Editing a minibinder against a MarR family regulator

The target is a MarR family transcriptional regulator from Bacillales.

Target sequence: MTFYRGGSKLNEQRTPHGEGSTESHGQYISAIYRHMQVLISTELAPYRIGSGQYIFLMAIAFQEAVTQKALSEKLLIDKTTTAKAIAKLEAEGYVRREADPADNRYQLLFLTESGREVVPKVQKALDRVKNKTRKGIADEQYDLMMQLLKTVLSNLTEHDAT

Starting binder sequence: MLENIKALYEAAGGDRAETLKKLYDKLKEYVEKNPGLSDREIQELFRENDPELMEKAFSIDNFV

Computed backbone of the complex, before any changes:
Amino acid sequence: MTFYRGGSKLNEQRTPHGEGSTESHGQYISAIYRHMQVLISTELAPYRIGSGQYIFLMAIAFQEAVTQKALSEKLLIDKTTTAKAIAKLEAEGYVRREADPADNRYQLLFLTESGREVVPKVQKALDRVKNKTRKGIADEQYDLMMQLLKTVLSNLTEHDAT
Amino acid sequence: MLENIKALYEAAGGDRAETLKKLYDKLKEYVEKNPGLSDREIQELFRENDPELMEKAFSIDNFV
């Protein structure tokens, strides 16, 4: 049923919880994603970086001189979403492009000076979100959760190979 | 490259800071031992020799 605790919908119903529950991981993954997006958007609003752009900024900060295609593949995000996020980061003045000197058909992505300055601030904001999601979870349980999530993701990204 | 990684580990906390610091220290060694290589060449060389640290640091740093 419901956890114990005063005054909320969470404590009112006597629905099975955990064992004989009809709850699905999809319900929780979806709700977690939506709440995280709201929280990330709030934390990053001062920098005019949306919840759909921050991971591209951080990935470029980690490794500059990458193409949009490489980012799309590394982050498992489709090419259209990747292109829109990069365009927004460019418009905010955080990311710039240069032609690849080895193959001028490709554009390489770099941080601007403003991008370098904002990255540590974004990182601290993301840490606040991460700490909130981790509250009350022991280190070894958190590590197990991460391992399980990686397995689930691997299952979803292995198309017809198994 | 080193400046970005340094900024990241200085902003980070806990295990992420430790992993990024380890990455920073090792990349610095590669830069010092290979003064003629570009940042891209250093990253390629490092990825060939220690792909697990590079991937761990990337995963830990880029996601909430």

Every verdict on binding here is a prediction drawn from a computed structure, with nothing measured.

1. The first candidate changes the binder's asparagine 4 to aspartate, arginine 47 to serine, methionine 54 to arginine and alanine 57 to phenylalanine. It is predicted to bind worse than the starting design, which remains the template, the best design so far. No reliable complex emerges, but Asn4 had hydrogen-bonded to the target's Glu64, Arg116 and Ala61 backbone, and aspartate cannot replace its amide as a donor.

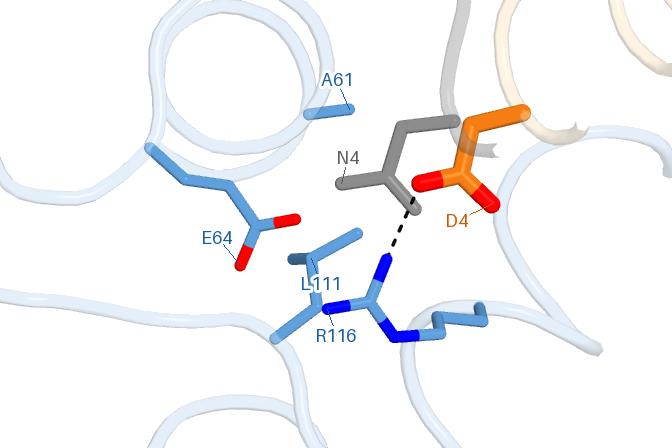
Asparagine 4 to aspartate, with the old side chain gray, the new one orange, and target Ala61, Glu64 and Arg116 blue. Each close-up shows one of several predicted models, with close polar atoms joined by dashes; the description keeps to bonds found in a majority of the models.

2. With glutamine 43 to methionine and aspartate 61 to isoleucine, the modelled interaction gets stronger. Both old residues only grazed the target. Now Met43 rests against target Phe62 and Gln63, and Ile61 against target Met58 and Phe62, so covering this largely hydrophobic patch probably explains the gain. This becomes the template.

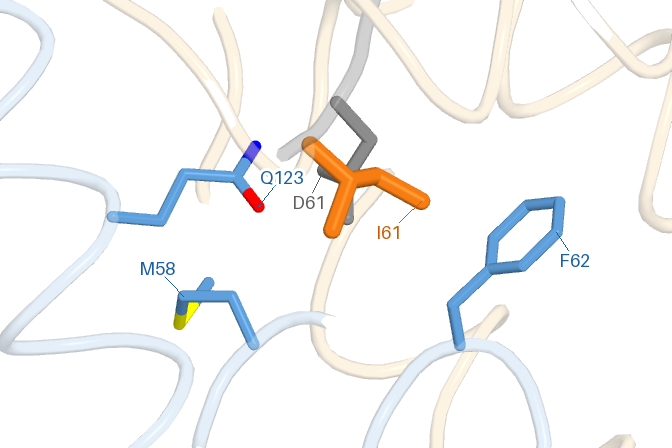
Aspartate 61 to isoleucine, beside target Met58, Phe62 and Gln123.

3. Changing asparagine 4 to lysine and leucine 8 to isoleucine makes predicted binding much worse, with no dependable placement. Lysine may be too long for Asn4's hydrogen bonds, and beta-branched isoleucine may fit poorly where Leu8 met target Val119 and Gln123.

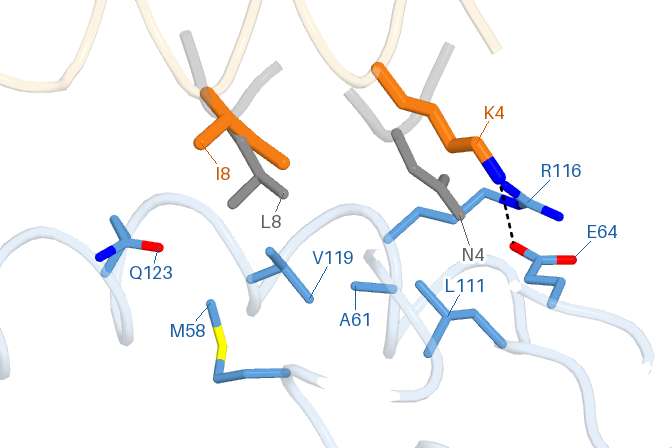
Asparagine 4 to lysine and leucine 8 to isoleucine, near target Ala61, Glu64, Val119 and Gln123.

4. This candidate combines asparagine 4 to tryptophan, leucine 8 to serine, alanine 11 to tyrosine and valine 64 to leucine. The modelled interaction gets far weaker, and its geometry is uncertain. Helix 1 has three contact residues altered at once, while leucine may crowd the site Val64 occupied among target Met36, Ile40 and Val129.

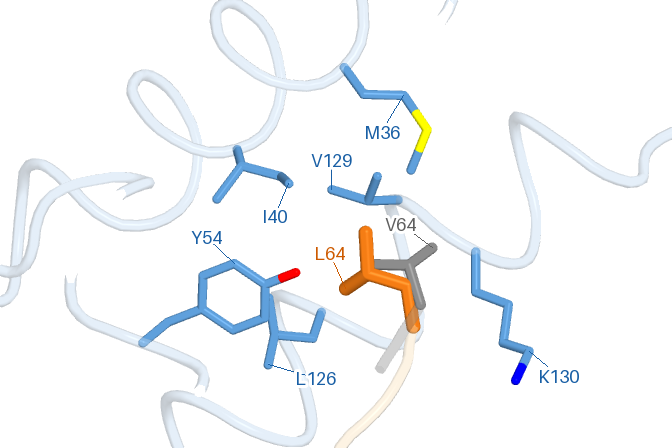
Valine 64 to leucine, among target Met36, Ile40, Val129 and Lys130.

5. After methionine 43 to leucine and phenylalanine 58 to glutamate, the design is predicted to bind worse. Glu58 gains a salt bridge to target Lys74 but gives up the ring's contacts with target Ala59 and Leu75, and Leu43 no longer reaches target Phe62. The charge pair apparently cannot repay the lost packing.

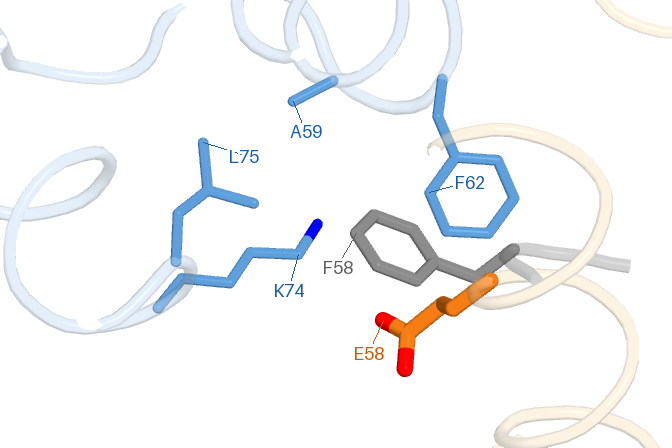
Phenylalanine 58 to glutamate, with target Ala59, Phe62, Lys74 and Leu75.

6. Methionine 1 to phenylalanine and isoleucine 61 to valine weaken the modelled interaction greatly. Position 1 makes no lasting contact either way, and Val61 keeps the same partners, so local contacts hardly explain the drop. Elsewhere, Asn4 loses its bond to target Ala61, and Leu8 leaves target Val119 and Gln123, suggesting that helix 1 shifts.

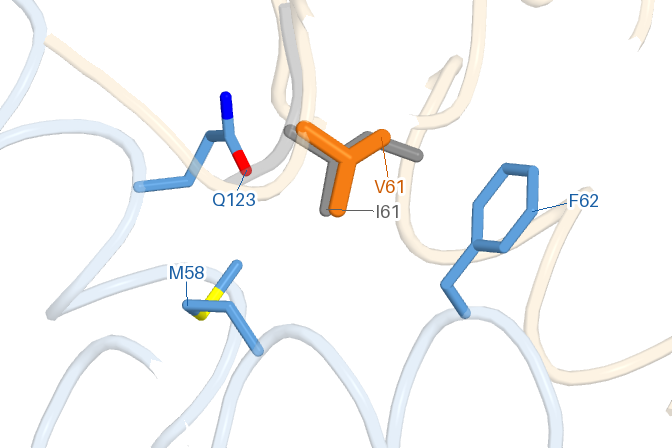
Isoleucine 61 to valine, beside target Met58 and Phe62.

7. Next come asparagine 4 to leucine, leucine 23 to isoleucine, alanine 57 to phenylalanine and asparagine 62 to threonine. Predicted binding is worse. Leu4 finds target Val119 and Pro120, and Thr62 adds target Ile55, but both forfeit hydrogen bonds. Phe57 meets target Phe62 as binder residues 5 and 23 leave it, so the new packing seems a poor trade.

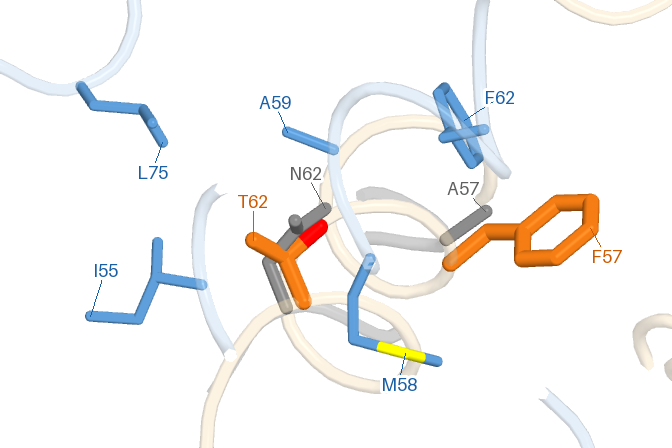
Asparagine 62 to threonine and alanine 57 to phenylalanine, with target Ile55, Met58, Ala59 and Phe62.

8. The candidate carrying methionine 54 to tyrosine and asparagine 62 to methionine is predicted to bind better. Binder Tyr54 keeps the contact with target Phe62 and adds a hydrogen bond to target Gln63. Met62 surrenders a hydrogen bond but spreads across target Ile55, Met58, Ala59 and Phe62, a surface that should suit a flexible nonpolar chain. Both edits enter the template.

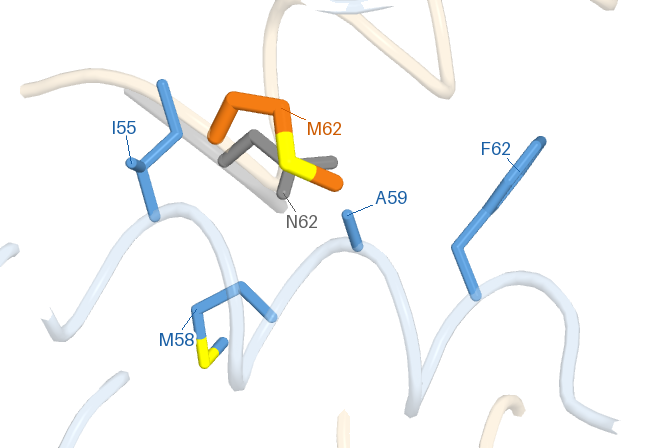
Asparagine 62 to methionine, with target Ile55, Met58, Ala59 and Phe62.

9. With isoleucine 5 to leucine, alanine 11 to tryptophan, isoleucine 61 to tyrosine and methionine 62 to phenylalanine, the modelled interaction gets much weaker. No trustworthy arrangement is found. Ala11, Ile61 and Met62 already lay against the target, so there may be no room for three aromatic side chains.

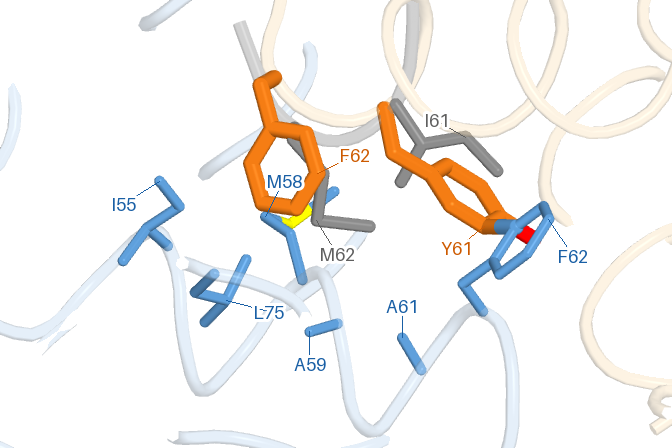
Methionine 62 to phenylalanine and isoleucine 61 to tyrosine, near target Ile55, Met58 and Phe62.

10. Changing alanine 11 to tyrosine and glycine 13 to tyrosine leaves predicted binding far worse. Tyr11 keeps target Pro120 but loses Lys124, and residue 13 loses its backbone hydrogen bond to target Asp127. The rings probably hinder the close approach of helix 1's end and the following loop.

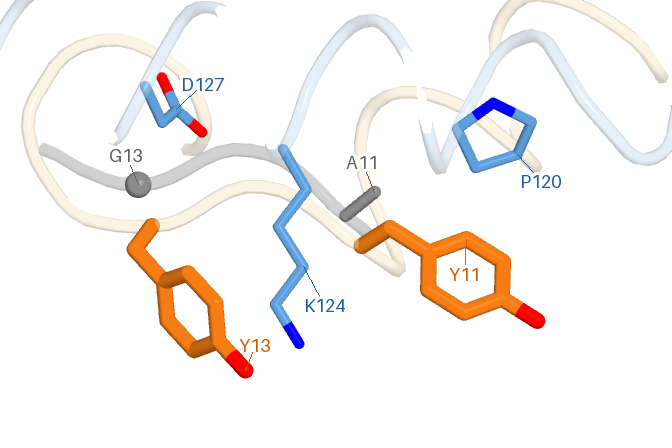
Alanine 11 and glycine 13 to tyrosine, by target Pro120, Lys124 and Asp127.

11. Here the edits are methionine 43 to leucine, proline 51 to glutamate, isoleucine 61 to glutamate and valine 64 to isoleucine. The modelled interaction weakens sharply, leaving no convincing complex. One plausible cause is the charge placed where Ile61 covered target Met58 and Phe62.

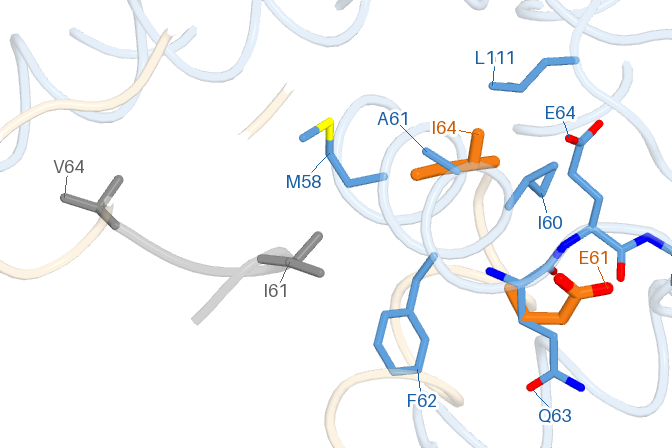
Valine 64 to isoleucine and isoleucine 61 to glutamate, laid onto the template's pose, with target Met58, Ala61 and Phe62.

12. Tyrosine 54 to glutamine with phenylalanine 58 to aspartate is predicted to bind much worse. Both rings' contacts with target Phe62 vanish, as does the hydrogen bond to target Gln63. Asp58 pairs with target Lys74, but merely takes over from binder Glu55, which likely offers little compensation.

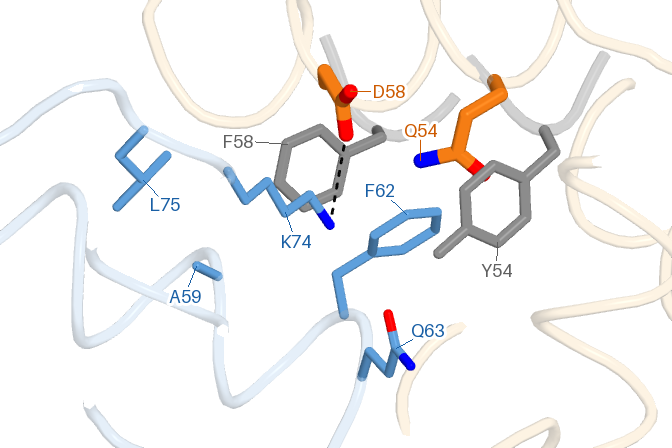
Phenylalanine 58 to aspartate and tyrosine 54 to glutamine, near target Phe62, Gln63 and Lys74.

13. This candidate takes leucine 8 to asparagine, glycine 13 to asparagine, aspartate 15 to glutamine and arginine 16 to phenylalanine. Predicted binding falls steeply, and the binder cannot be placed reliably. Removing Arg16's salt bridge to target Asp127 and Leu8's nonpolar contact with target Val119 could both contribute.

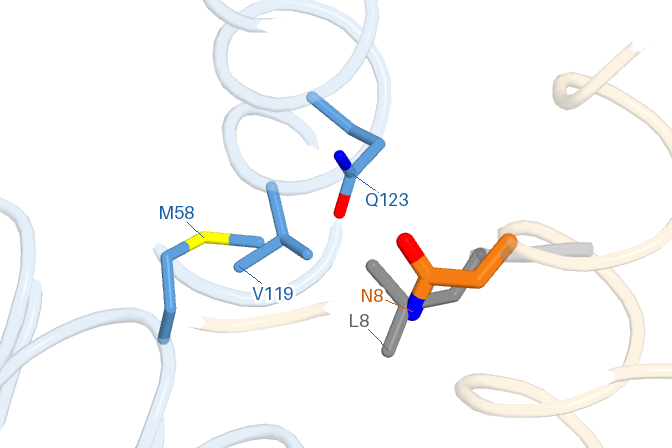
Leucine 8 to asparagine, beside target Met58, Val119 and Gln123.

14. Alanine 7 to valine and glutamate 55 to arginine leave the modelled interaction about the same. Val7 makes fuller contact with target Pro120, while Arg55 abandons the salt bridge to target Lys74. The effects may cancel, or both may be small. The template stays.

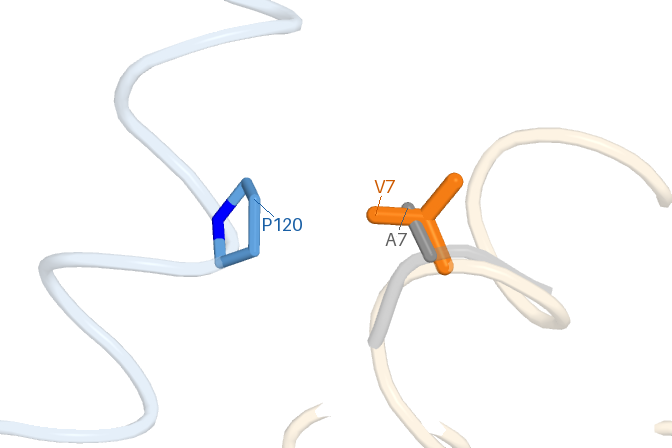
Alanine 7 to valine, next to target Pro120.

15. With glycine 13 to glutamate, aspartate 15 to glutamate, lysine 22 to glutamate and leucine 23 to valine, predicted binding improves. Glu13 preserves the backbone bond to target Asp127 and adds a hydrogen bond to target Asn131. Residues 15 and 22 make no steady contact. Val23 withdraws from target Phe62 as binder Ala57 settles against it. The extra bond may help, though no edit is isolated, and all four join the template.

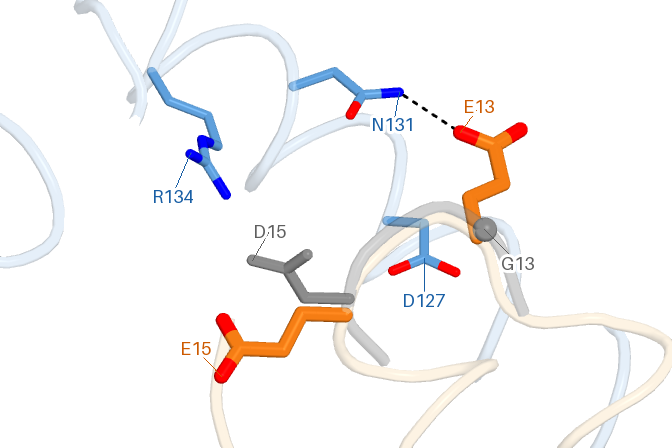
Glycine 13 and aspartate 15 to glutamate, with target Asp127, Asn131 and Arg134.

16. Aspartate 25 to glutamate, arginine 47 to glutamate, phenylalanine 58 to methionine and isoleucine 60 to valine together strengthen the modelled interaction. Target Lys74 now pairs with Glu47 instead of Glu55 and hydrogen-bonds to binder Tyr54. The binder's Met58 retains only target Phe62, which binder Phe46 also reaches, while residues 25 and 60 make little or no contact. Better pairing around the lysine may outweigh the lost ring. This is the new template.

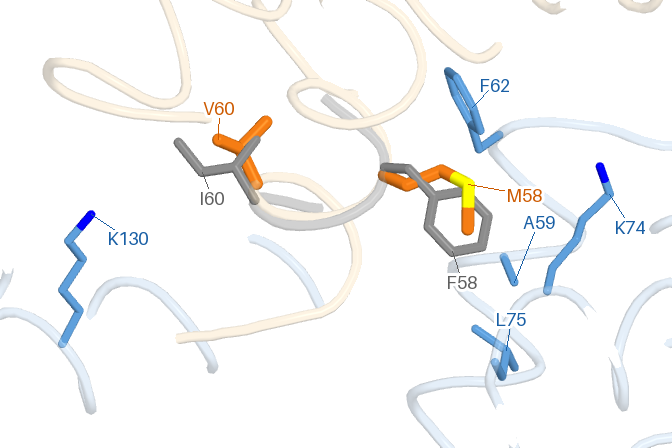
Phenylalanine 58 to methionine and isoleucine 60 to valine, with target Ala59, Phe62, Lys74 and Leu75.

17. The edits methionine 43 to leucine, glutamate 44 to leucine, tyrosine 54 to tryptophan and phenylalanine 63 to valine make predicted binding much worse. There is no credible complex to inspect. Tryptophan probably cannot reproduce the tyrosine's bonds to target Gln63 and Lys74, and valine may fall short of target Ile55.

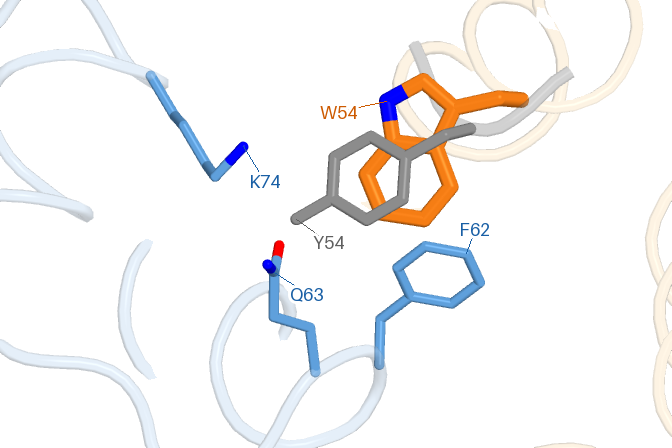
Tyrosine 54 to tryptophan, beside target Phe62, Gln63 and Lys74.

18. After phenylalanine 46 to valine and methionine 62 to serine, the modelled interaction is far weaker. Val46 loses target Phe62, and Ser62 exchanges packing against target Ile55, Met58, Ala59 and Leu75 for a backbone hydrogen bond to the target's Tyr54. Binder Arg40 also loses its salt bridge to target Asp100. Both replacements appear too small for their sites.

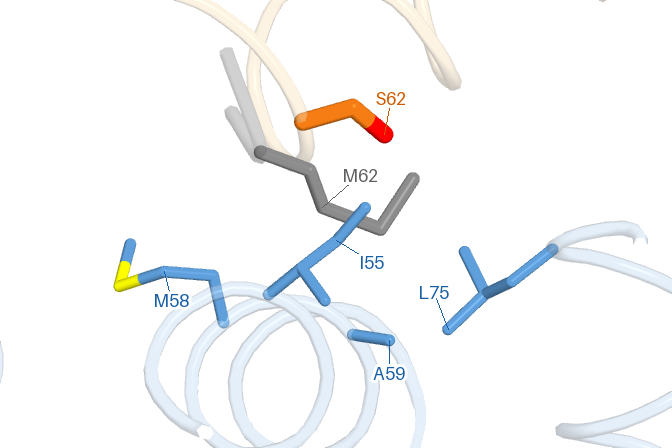
Methionine 62 to serine, with target Ile55, Met58, Ala59 and Leu75.

The best design is candidate 16, which also carries the edits of candidates 2, 8 and 15 and is predicted to bind far better than the start.

Final binder sequence: MLENIKALYEAAEGERAETLKEVYEKLKEYVEKNPGLSDREIMELFEENDPELYEKAMSVIMFV

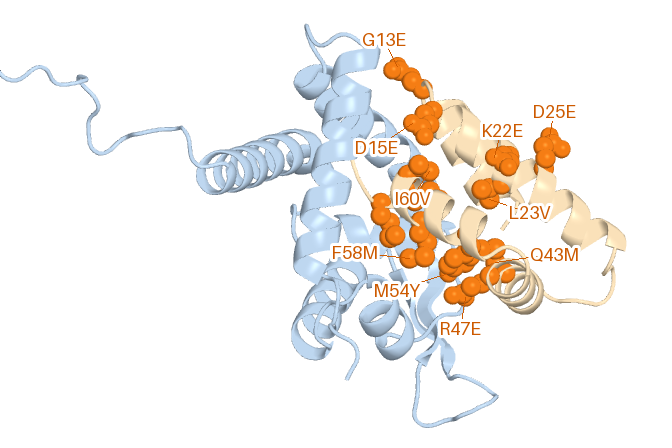
The final complex, with the target pale blue, the binder pale orange and side chains that differ from the start as orange spheres.

The predictions favor a binder that surrounds target Phe62 and its neighbours with nonpolar surface, here from its own Ile5, Met43, Phe46, Tyr54, Met58 and Ile61. A long, flexible Met62 suits the patch from target Ile55 to Ala59, and Val64 sits against target Met36 and Ile40. Around this core, they favor matched polar groups: Asn4 for target Glu64 and Arg116, Glu13 and Arg16 for target Asn131 and Asp127, and Glu47 and the Tyr54 hydroxyl for target Lys74.

They disfavor acids at binder positions 58 and 61, bulky rings at 11, small residues at 46 and 62, and the replacements tried for Asn4 and Leu8. Because every candidate combines edits, each of these preferences is an inference.